# Editing an antibody Fv against an ABM domain-containing protein

The target is an ABM domain-containing protein from Pseudomonadota.

Target sequence: MIIVLGHVDIAPSDVDDFLNDIEAINPANKAGSGCLSYAVAIANRKAARLLVAERWQDQPSLSAHLARRETGAFVGKWSDRMQGEVLKYDAANERPLMA

Starting Fv, numbered sequentially along each chain: VH: QVQLQQWGAGLLKPSETLSLTCAVYGGLLSSYLWSWIRQPPGKGLEWIGEISHRGRTNYNPSLKSRVTMSVDTSKNQFSLKVSSVTAADTAVYFCARTNMILGIMNVWGKGTTVTVSS VL: QSVLTQPPSASGTPGQRVSISCSGSSSNLEYMLVWWYQQLPGTAPKLLIFSNSLRPSGVPDRFSGSKSGTSASLAISGLRSEDEADYYCAALNFDTNIYVFGTGTKVTVL

Predicted complex (target, then binder):
């Protein structure tokens, strides 16, 4: 399993447009995408910090998402208008929090 | 506009260590990966590796044993060292800014010529 | 170790279409994104195409990229004298984040 975690900082005036654009590429809306969960959330609206949390079945599923034309267009639009750090991790042994 | 200015010693003897520095103007090191690419005379491009602002590196496996990259966030700079150089390391060396998500290299330095004499 | 092979040269007359192939030696391209770079003599490379087929702002639409299986292609339609340059494909392995450049193609305008 691949976990993607991080944050993105953008101009405060861009928050709503960014959230609309990222919802349009949300892979959890596609059956068979291999996306187990996909969340982008406001951590601080005044500072315009957004948290990113994603879970992917495997690397090929994540790679297919990153290779979509729509994902590339999103990155092309926003890459010079955002700052932050988004990292991926290999994860194993998923279990309930209290197990 | 982000601009990259690079410098370092241009003439080396065999077995010396190549050392280059790239300064970032008009932007911060955070949010991007920072790459080095080289081009031997009359030949193609070879990716050397990349470094994050936290110092995490990823190197071309063919060069990994001789390559060290570093970052100095206080100076907004990143650096390349290549140990034990030979004539095969003669090249133009470029620094570049790399998008963290899709690996887009859209900002490049002008290049630094490094010659390894015999 | 280059795993991306390009023809060493390609040529055309002004107004023609020129295509440059980029192929993986071990079928690596199936799960990779492809970029294309233009390098004018004595200059740093310039990004022409990212994510297989997308153009950055300021790149004319006569440059187009495509990818199918283990092969990628750059096409230059309406060839102009200023297109005379070296062209490199590049690919990123998402598992390792290793960047690989192709062998390069010199385009000559006749």
């Amino acid at each position: 399993m691949i976990i993607v975690l991080g944050h993105v900082d953008i101009a405060p005036s861009d928050v709503d447009d960014f959230l609309n654009d990222i919802e349009a590429i949300n892979p959890a809306n596609k059956a068979g995408s291999g996306c187990l969960s996909y969340a982008v959330a406001i951590a601080n609206r005044k500072a315009a910090r957004l948290l990113v949390a994603e879970r992917w079945q495997d690397q090929p599923s994540l790679s297919a998402h990153l290779a979509r034309r729509e994902t590339g267009a999103f990155v092309g639009k926003w890459s010079d208008r955002m700052q932050g750090e988004v990292l991926k991790y290999d994860a194993a042994n998923e279990r309930p929090l209290m197990a | 506009q982000v601009q990259l200015q690079q410098w370092g010693a241009g003439l080396l003897k065999p077995s010396e260590t190549l050392s280059l520095t790239c300064a970032v103007y008009g932007g911060l090191l955070s949010s991007y990966l920072w790459s080095w690419i080289r081009q031997p005379p009359g030949k193609g491009l070879e990716w050397i590796g990349e470094i994050s602002h936290r110092g995490r590196t990823n190197y071309n496996p063919s060069l990994k044993s001789r390559v060290t990259m570093s970052v100095d966030t206080s100076k907004n700079q990143f650096s390349l060292k290549v140990s034990s150089v030979t004539a095969a390391d003669t090249a133009v060396y470029f620094c570049a800014r790399t998008n963290m998500i899709l690996g887009i290299m859209n900002v490049w330095g002008k290049g630094t010529t490094v010659t390894v004499s015999s | 170790q280059s795993v991306l092979t390009q023809p060493p040269s390609a040529s055309g007359t002004p107004g023609q279409r020129v295509s440059i192939s980029c192929s993986g030696s071990s079928s690596n391209l199936e799960y990779m994104l492809v970029w294309w770079y233009q390098q004018l003599p004595g200059t740093a490379p310039k990004l022409l195409i990212f994510s297989n087929s997308l153009r950055p702002s300021g790149v004319p639409d006569r440059f187009s990229g495509s990818k199918s299986g283990t092969s990628a292609s750059l096409a230059i339609s309406g060839l102009r004298s200023e297109d005379e340059a070296d062209y490199y494909c590049a690919a990123l392995n998402f598992d390792t984040n290793i960047y690989v450049f192709g062998t390069g193609t010199k385009v000559t305008v006749l």

All structures and changes in binding described here are computed predictions, not laboratory measurements.

## Light F94->Y

Light F94, in CDR-L3, rests against target S63 and L66, and its backbone hydrogen-bonds to target K88. Light F94->Y appears inconsequential for predicted binding, so the starting design remains the template on which edits are made.

The tyrosine keeps the L66 and K88 contacts but loses S63. The ring and backbone common to both residues probably do most of the work.

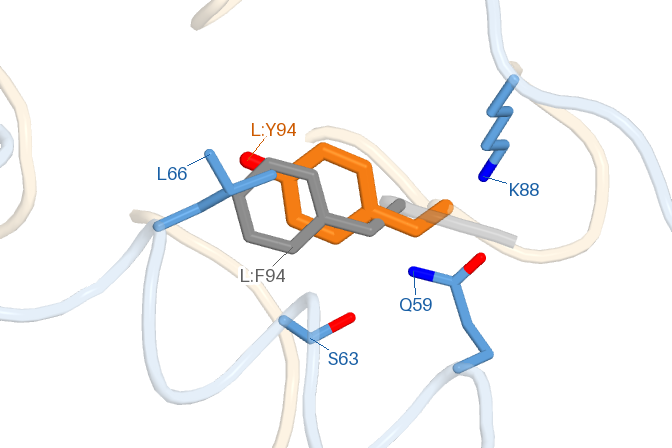
Light F94->Y, with the old side chain in gray, the new one in orange, and target Q59, S63, L66 and K88 in blue. Throughout, dashed lines are the polar contacts of just the one model drawn; a bond that most other predictions lack is treated as absent in the text.

## Light N97->G

Light N97, also in CDR-L3, has no lasting contact with the target. Consider light N97->G, which tends to improve predicted binding and joins the template.

The glycine makes no contact either, but the backbone of nearby light D95 gains a hydrogen bond to target K88. Glycine allows backbone angles that other residues disfavor, which may let the loop settle against the target.

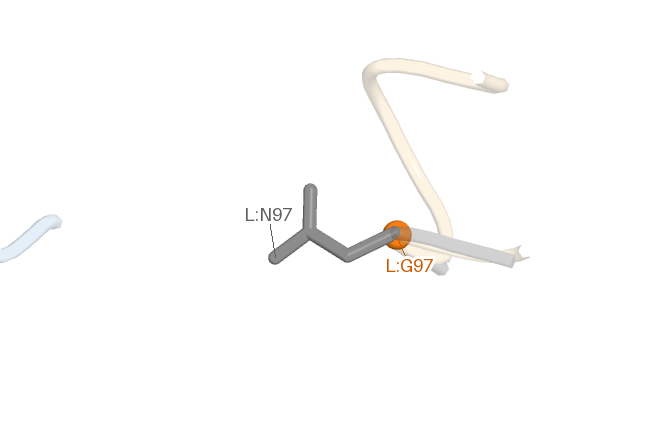
Light N97->G, with no target residue near enough to draw.

## Heavy L102->F

Heavy L102, in CDR-H3, sits on the hydrophobic target residues L66 and V75. With heavy L102->F, the modelled association seems to deteriorate, and leucine stays.

The ring keeps both partners and adds target T71, but the hydrogen bonds from light S53 to target R69 and from light D95 to target K88 disappear. The extra bulk may shift the Fv enough to disturb the light chain's polar contacts.

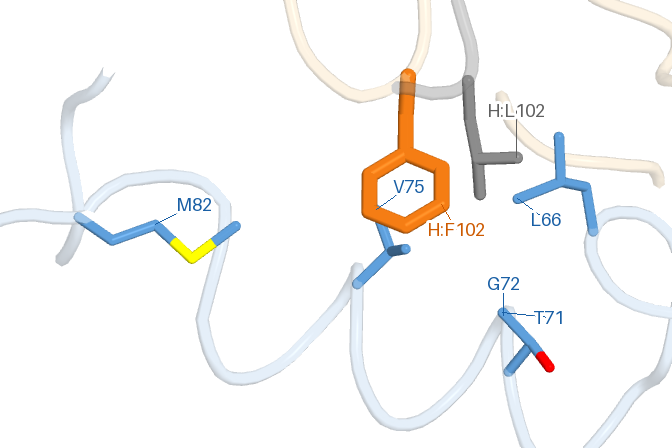
Heavy L102->F among target L66, T71, G72, V75 and M82.

## Heavy R97->P + light D95->I

Heavy R97, in CDR-H3, forms a salt bridge with target D80. Light D95, in CDR-L3, lies against target Q59 and bonds to target K88 through its backbone. Against the template, the double mutant loses on predicted affinity, and neither edit is kept.

Proline has no stable contact, while isoleucine only grazes Q59 and loses the K88 bond. Heavy-chain contacts also rearrange along target Q83 to E85. The lost salt bridge and hydrogen bond are plausible costs, but the effects of the two edits cannot be separated.

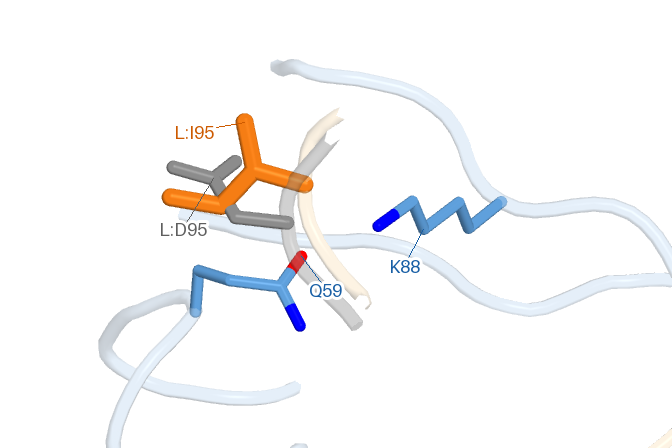
Light D95->I beside target Q59 and K88.

## Heavy R54->Y

Heavy R54, in CDR-H2, lies along target E85 and forms a salt bridge with it. On a quick pass, heavy R54->Y seems to hurt predicted binding severely, and it is dropped.

The tyrosine merely brushes target L87, and the hydrogen bonds from light S53 and light D95 are lost again. A neutral ring cannot balance the charge of E85, which likely explains much of the decline.

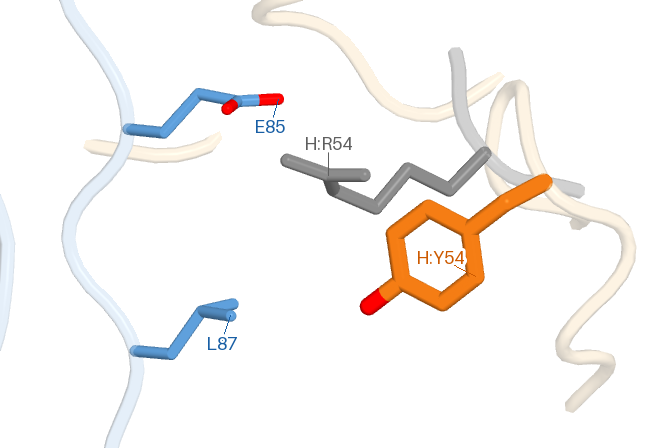
Heavy R54->Y near target E85 and L87.

## Heavy N99->T + light S53->D

Heavy N99, in CDR-H3, makes only glancing contact with target V75 and S79. Light S53, in CDR-L2, hydrogen-bonds to target R69. The pair of edits appears beneficial to predicted binding, and both enter the template.

The aspartate presses against R69 in a salt bridge, while the threonine just skims S79. Light L54 gains contact with R69, and light F94 with target A67. The charge pair is the most visible explanation, but this mutant alone cannot assign credit to either edit.

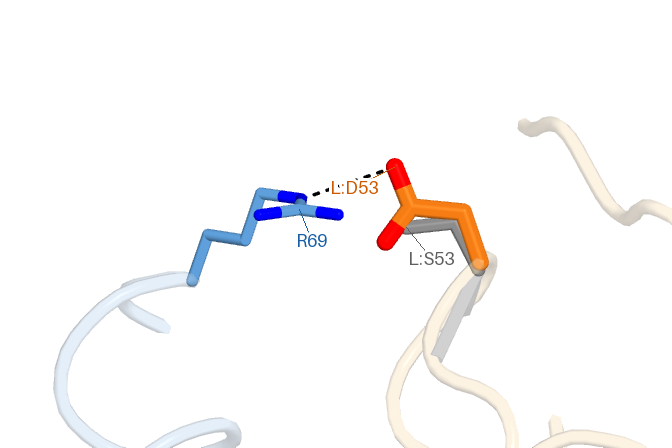
Light S53->D beside target R69.

## Light F94->Y

In the current template, light F94 touches target A67 as well as S63 and L66, and still bonds to target K88. Consider light F94->Y again, which now tends to worsen predicted binding. Phenylalanine stays.

The tyrosine loses only the A67 contact. Its hydroxyl may be harder to accommodate in this slightly altered interface, though the cause is uncertain. An edit that is neutral in one template can be costly in another.

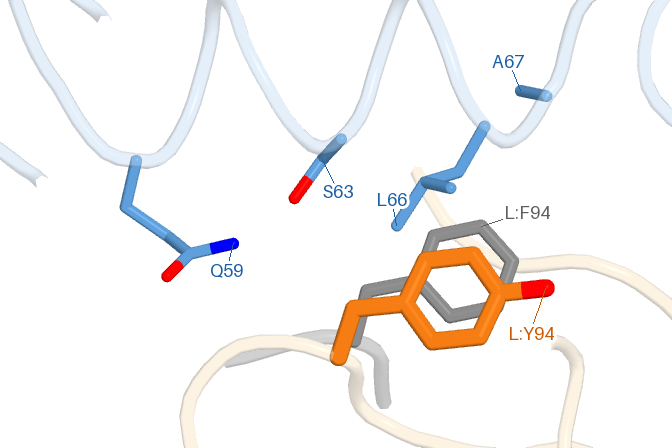
Light F94->Y with target Q59, S63, L66 and A67.

## Light D53->S

Light D53 holds the salt bridge to target R69, and this edit restores serine while leaving heavy T99 in place. With light D53->S, the modelled association seems to hold. The template keeps aspartate.

Serine hardly reaches R69, and light F94 slips off target A67. The salt bridge therefore looks dispensable. Heavy N99->T may account for more of the earlier gain than it first appeared to, although its sparse contacts do not show how.

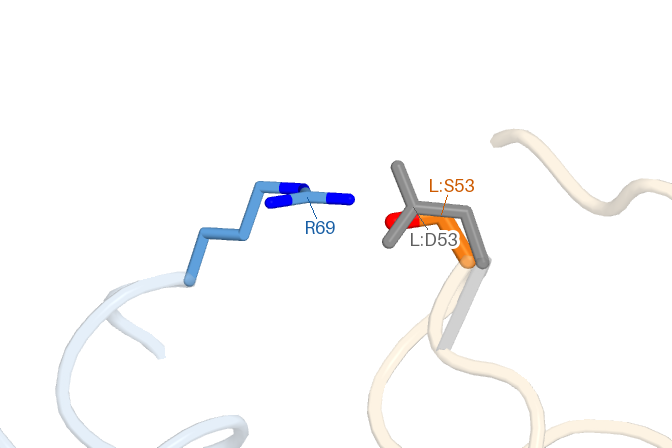
Light D53->S next to target R69.

## Light F94->M

The ring of light F94 covers target S63, L66 and A67. Against the template, the light F94->M mutant ties on predicted affinity and is not adopted.

Methionine keeps S63 and L66, and its backbone bonds to target Q59 as well as K88. It gives up A67 without penalty, so that loss alone is unlikely to explain the tyrosine result. A nonpolar side chain may matter more here than an aromatic one.

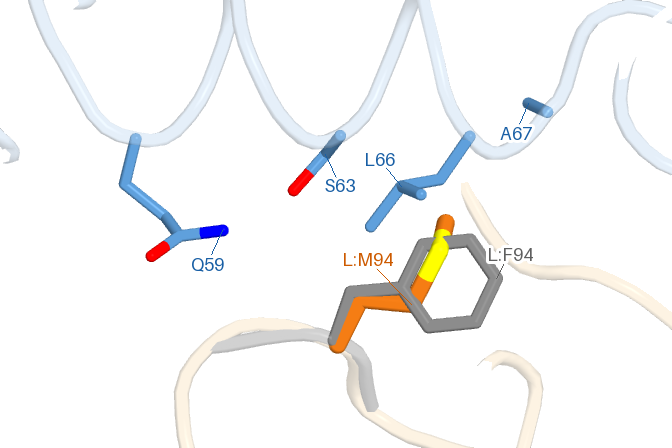
Light F94->M facing target Q59, S63, L66 and A67.

## Light F50->R

Light F50 is a framework residue that lies over target G76. A quick pass on light F50->R suggests that it hurts predicted binding, so the template is unchanged.

Arginine trades that packing for a hydrogen bond to the backbone of target G72. Light D53 loses its packing against target R69, while heavy R56 picks up target E85 and L87. Glycine leaves a flat patch on the helix, which probably suits a ring better than a flexible, charged chain.

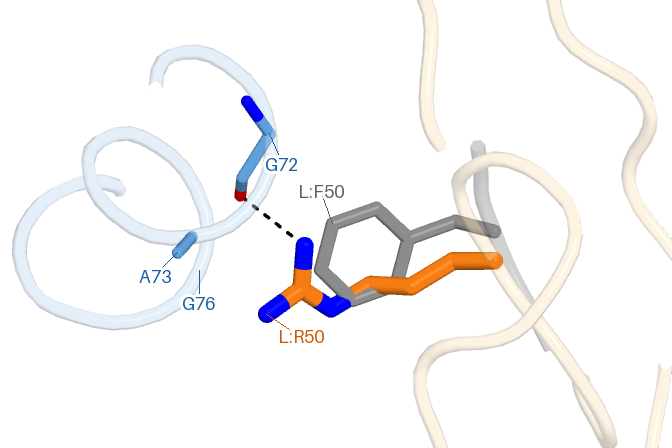
Light F50->R over target G72, A73 and G76.

## Light L33->F

Light L33, in CDR-L1, touches the small side chain of target A67. Light L33->F appears detrimental to predicted binding and is left out.

The ring still meets A67, and heavy Y32 gains a hydrogen bond to target D80. However, heavy R54 no longer packs against target E85, nor light D53 against target R69. Changes in both chains suggest that the larger residue nudges the whole Fv.

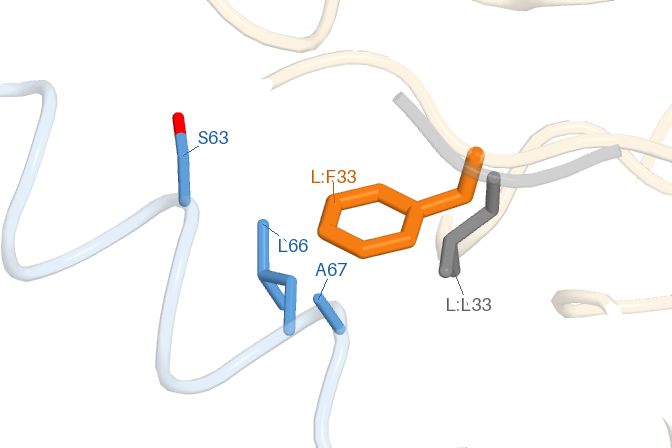
Light L33->F beside target S63, L66 and A67.

## Heavy R54->K

Heavy R54 engages target E85 through both packing and charge. Consider heavy R54->K, which tends to leave predicted binding alone. Arginine remains in the template.

Lysine reproduces both interactions. Set beside the large loss with tyrosine, this suggests that the position needs a long, positively charged side chain, and that either basic residue will serve.

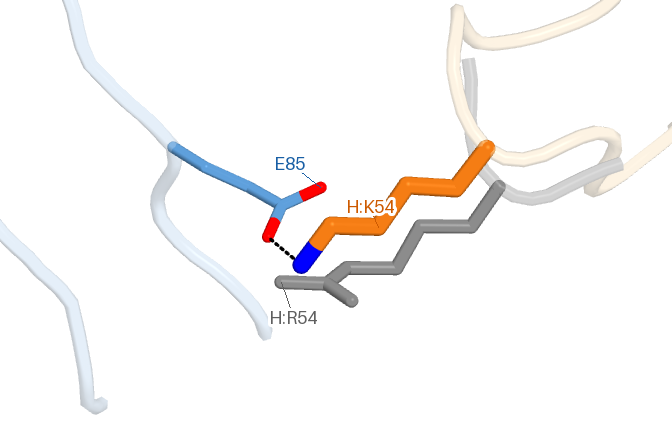
Heavy R54->K opposite target E85.

## Light L54->W

Light L54, in CDR-L2, nestles against target R69 and G72. With light L54->W, the computed association seems to deteriorate, and leucine is retained.

Tryptophan leaves both partners for target A73. Light D53 loses packing with R69 and light F94 with target A67, although heavy N106 gains a hydrogen bond to target D80. The indole is probably too large to sit where leucine does.

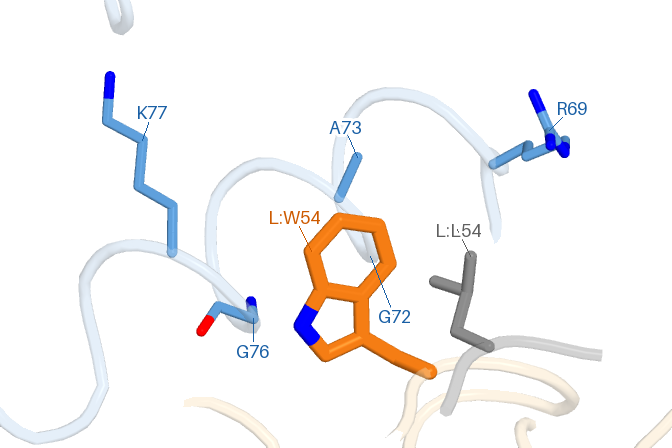
Light L54->W along target R69, G72, A73, G76 and K77.

## Heavy R56->V

Heavy R56, in CDR-H2, only just reaches target L87. Against the template, the heavy R56->V mutant ties on predicted affinity, so arginine stays.

Valine has no consistent contact with the target, and the rest of the interface is undisturbed. Unlike the charge at heavy 54, this one seems to contribute little in this template.

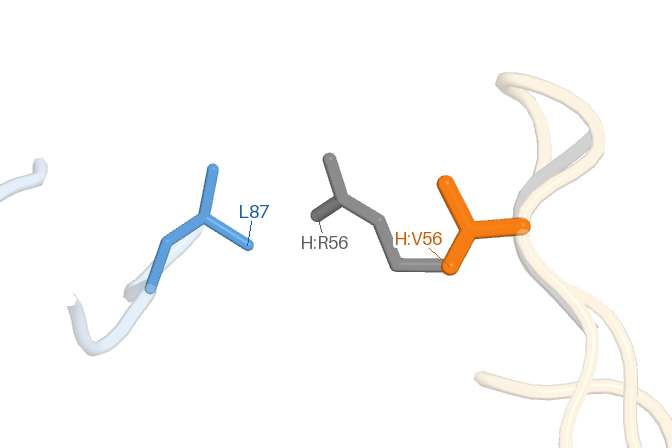
Heavy R56->V near target L87.

## Heavy S31->L

Heavy S31, in CDR-H1, touches target Q83 and hydrogen-bonds to the backbone of target G84. On a quick pass, heavy S31->L seems neutral for predicted binding, and it is not carried forward.

Leucine spreads across target M82 to E85 and bonds to G84 backbone to backbone. Heavy H53, heavy M100 and light Y31 also gain contacts. The added packing brings no evident benefit, and the contacts do not explain why.

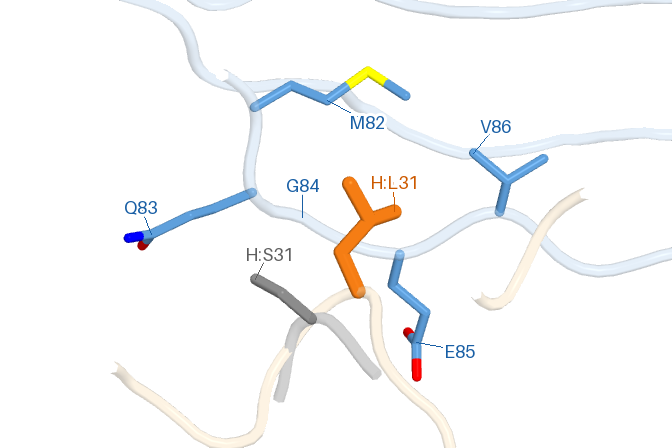
Heavy S31->L along target M82, Q83, G84, E85 and V86.

## Light D53->R

Light D53 pairs with target R69, and this edit reverses its charge. Light D53->R appears detrimental to predicted binding, and aspartate stays.

The new arginine scarcely meets R69. Heavy R54 also loses packing with target E85, and light F94 with target A67. Since neutral serine is tolerated here, repulsion or bulk is a likelier cause than the missing salt bridge.

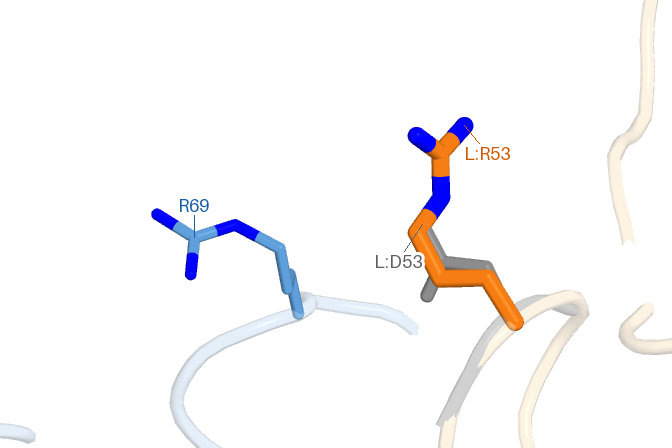
Light D53->R beside target R69.

## Light L33->V

Light L33 rests on target A67, and this edit shortens its side chain. Consider light L33->V, which tends to improve predicted binding and becomes part of the template.

Valine keeps the A67 contact, and heavy Y32 gains a hydrogen bond to target D80. Phenylalanine produces that bond too, but loses packing elsewhere. The smaller residue may let the Fv seat itself without that cost.

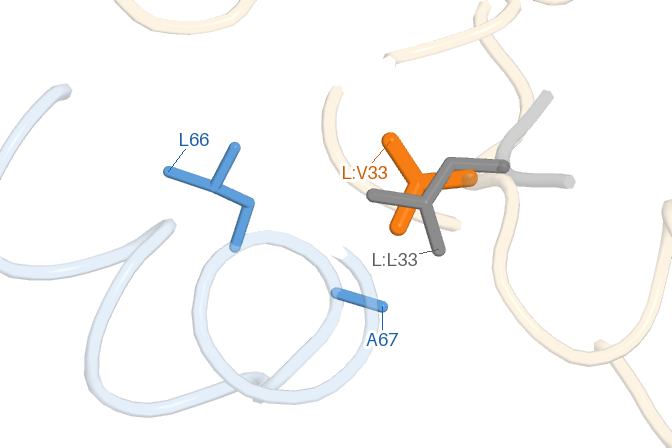
Light L33->V next to target L66 and A67.

## Heavy S30->R

Heavy S30, in CDR-H1, has only marginal contact with target Q83. With heavy S30->R, the modelled association seems to hold, and the template keeps serine.

The arginine ends up near target R49, another positive charge. The lack of a clear penalty may mean that the side chain is exposed enough for water to screen the repulsion.

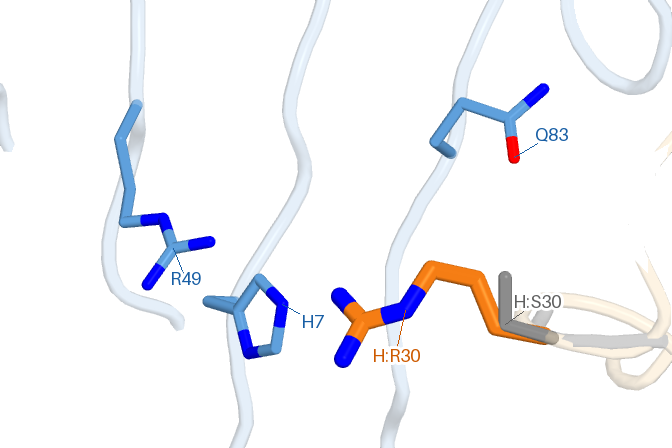
Heavy S30->R near target H7, R49 and Q83.

## Heavy N99->T + light L33->V + light S53->D + light N97->G

The best design carries these four edits and is predicted, with a confidently modelled interface, to bind far better than the starting Fv.

Final sequence: VH: QVQLQQWGAGLLKPSETLSLTCAVYGGLLSSYLWSWIRQPPGKGLEWIGEISHRGRTNYNPSLKSRVTMSVDTSKNQFSLKVSSVTAADTAVYFCARTTMILGIMNVWGKGTTVTVSS VL: QSVLTQPPSASGTPGQRVSISCSGSSSNLEYMVVWWYQQLPGTAPKLLIFSNDLRPSGVPDRFSGSKSGTSASLAISGLRSEDEADYYCAALNFDTGIYVFGTGTKVTVL

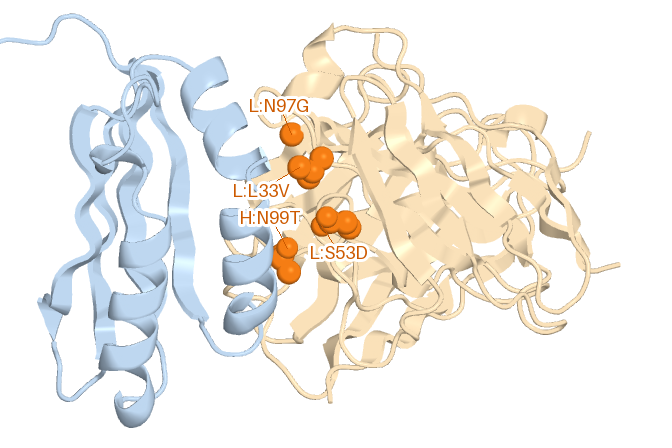
The final complex, with the target in pale blue, the Fv in pale orange and the side chains that differ from the start as orange spheres.

## What the target wants from a binder

The predictions favor positive charge opposite the target's acidic residues. The clearest case is arginine or lysine at heavy 54, facing target E85. Heavy R97 and Y32 engage target D80, while light D95 meets target Q59 and K88. Heavy R97 and light D95 look worth keeping, though they are only tested together. Opposite target R69, light 53 accepts aspartate or serine but disfavors arginine.

Along the target's helices, the predictions favor nonpolar side chains of matched size: heavy L102 on L66 and V75, light V33 on A67, light F50 on G76, and light L54 on R69, G72 and A73. Light 94 suits phenylalanine or methionine over target S63 and L66. Glycine at light 97, and possibly threonine at heavy 99, seem to help indirectly.

The edits to avoid are larger aromatics at heavy 102, light 33 and light 54, arginine at light 50, and tyrosine at light 94 or, above all, heavy 54. Heavy 30, 31 and 56 tolerate the edits tried but show no predicted gain.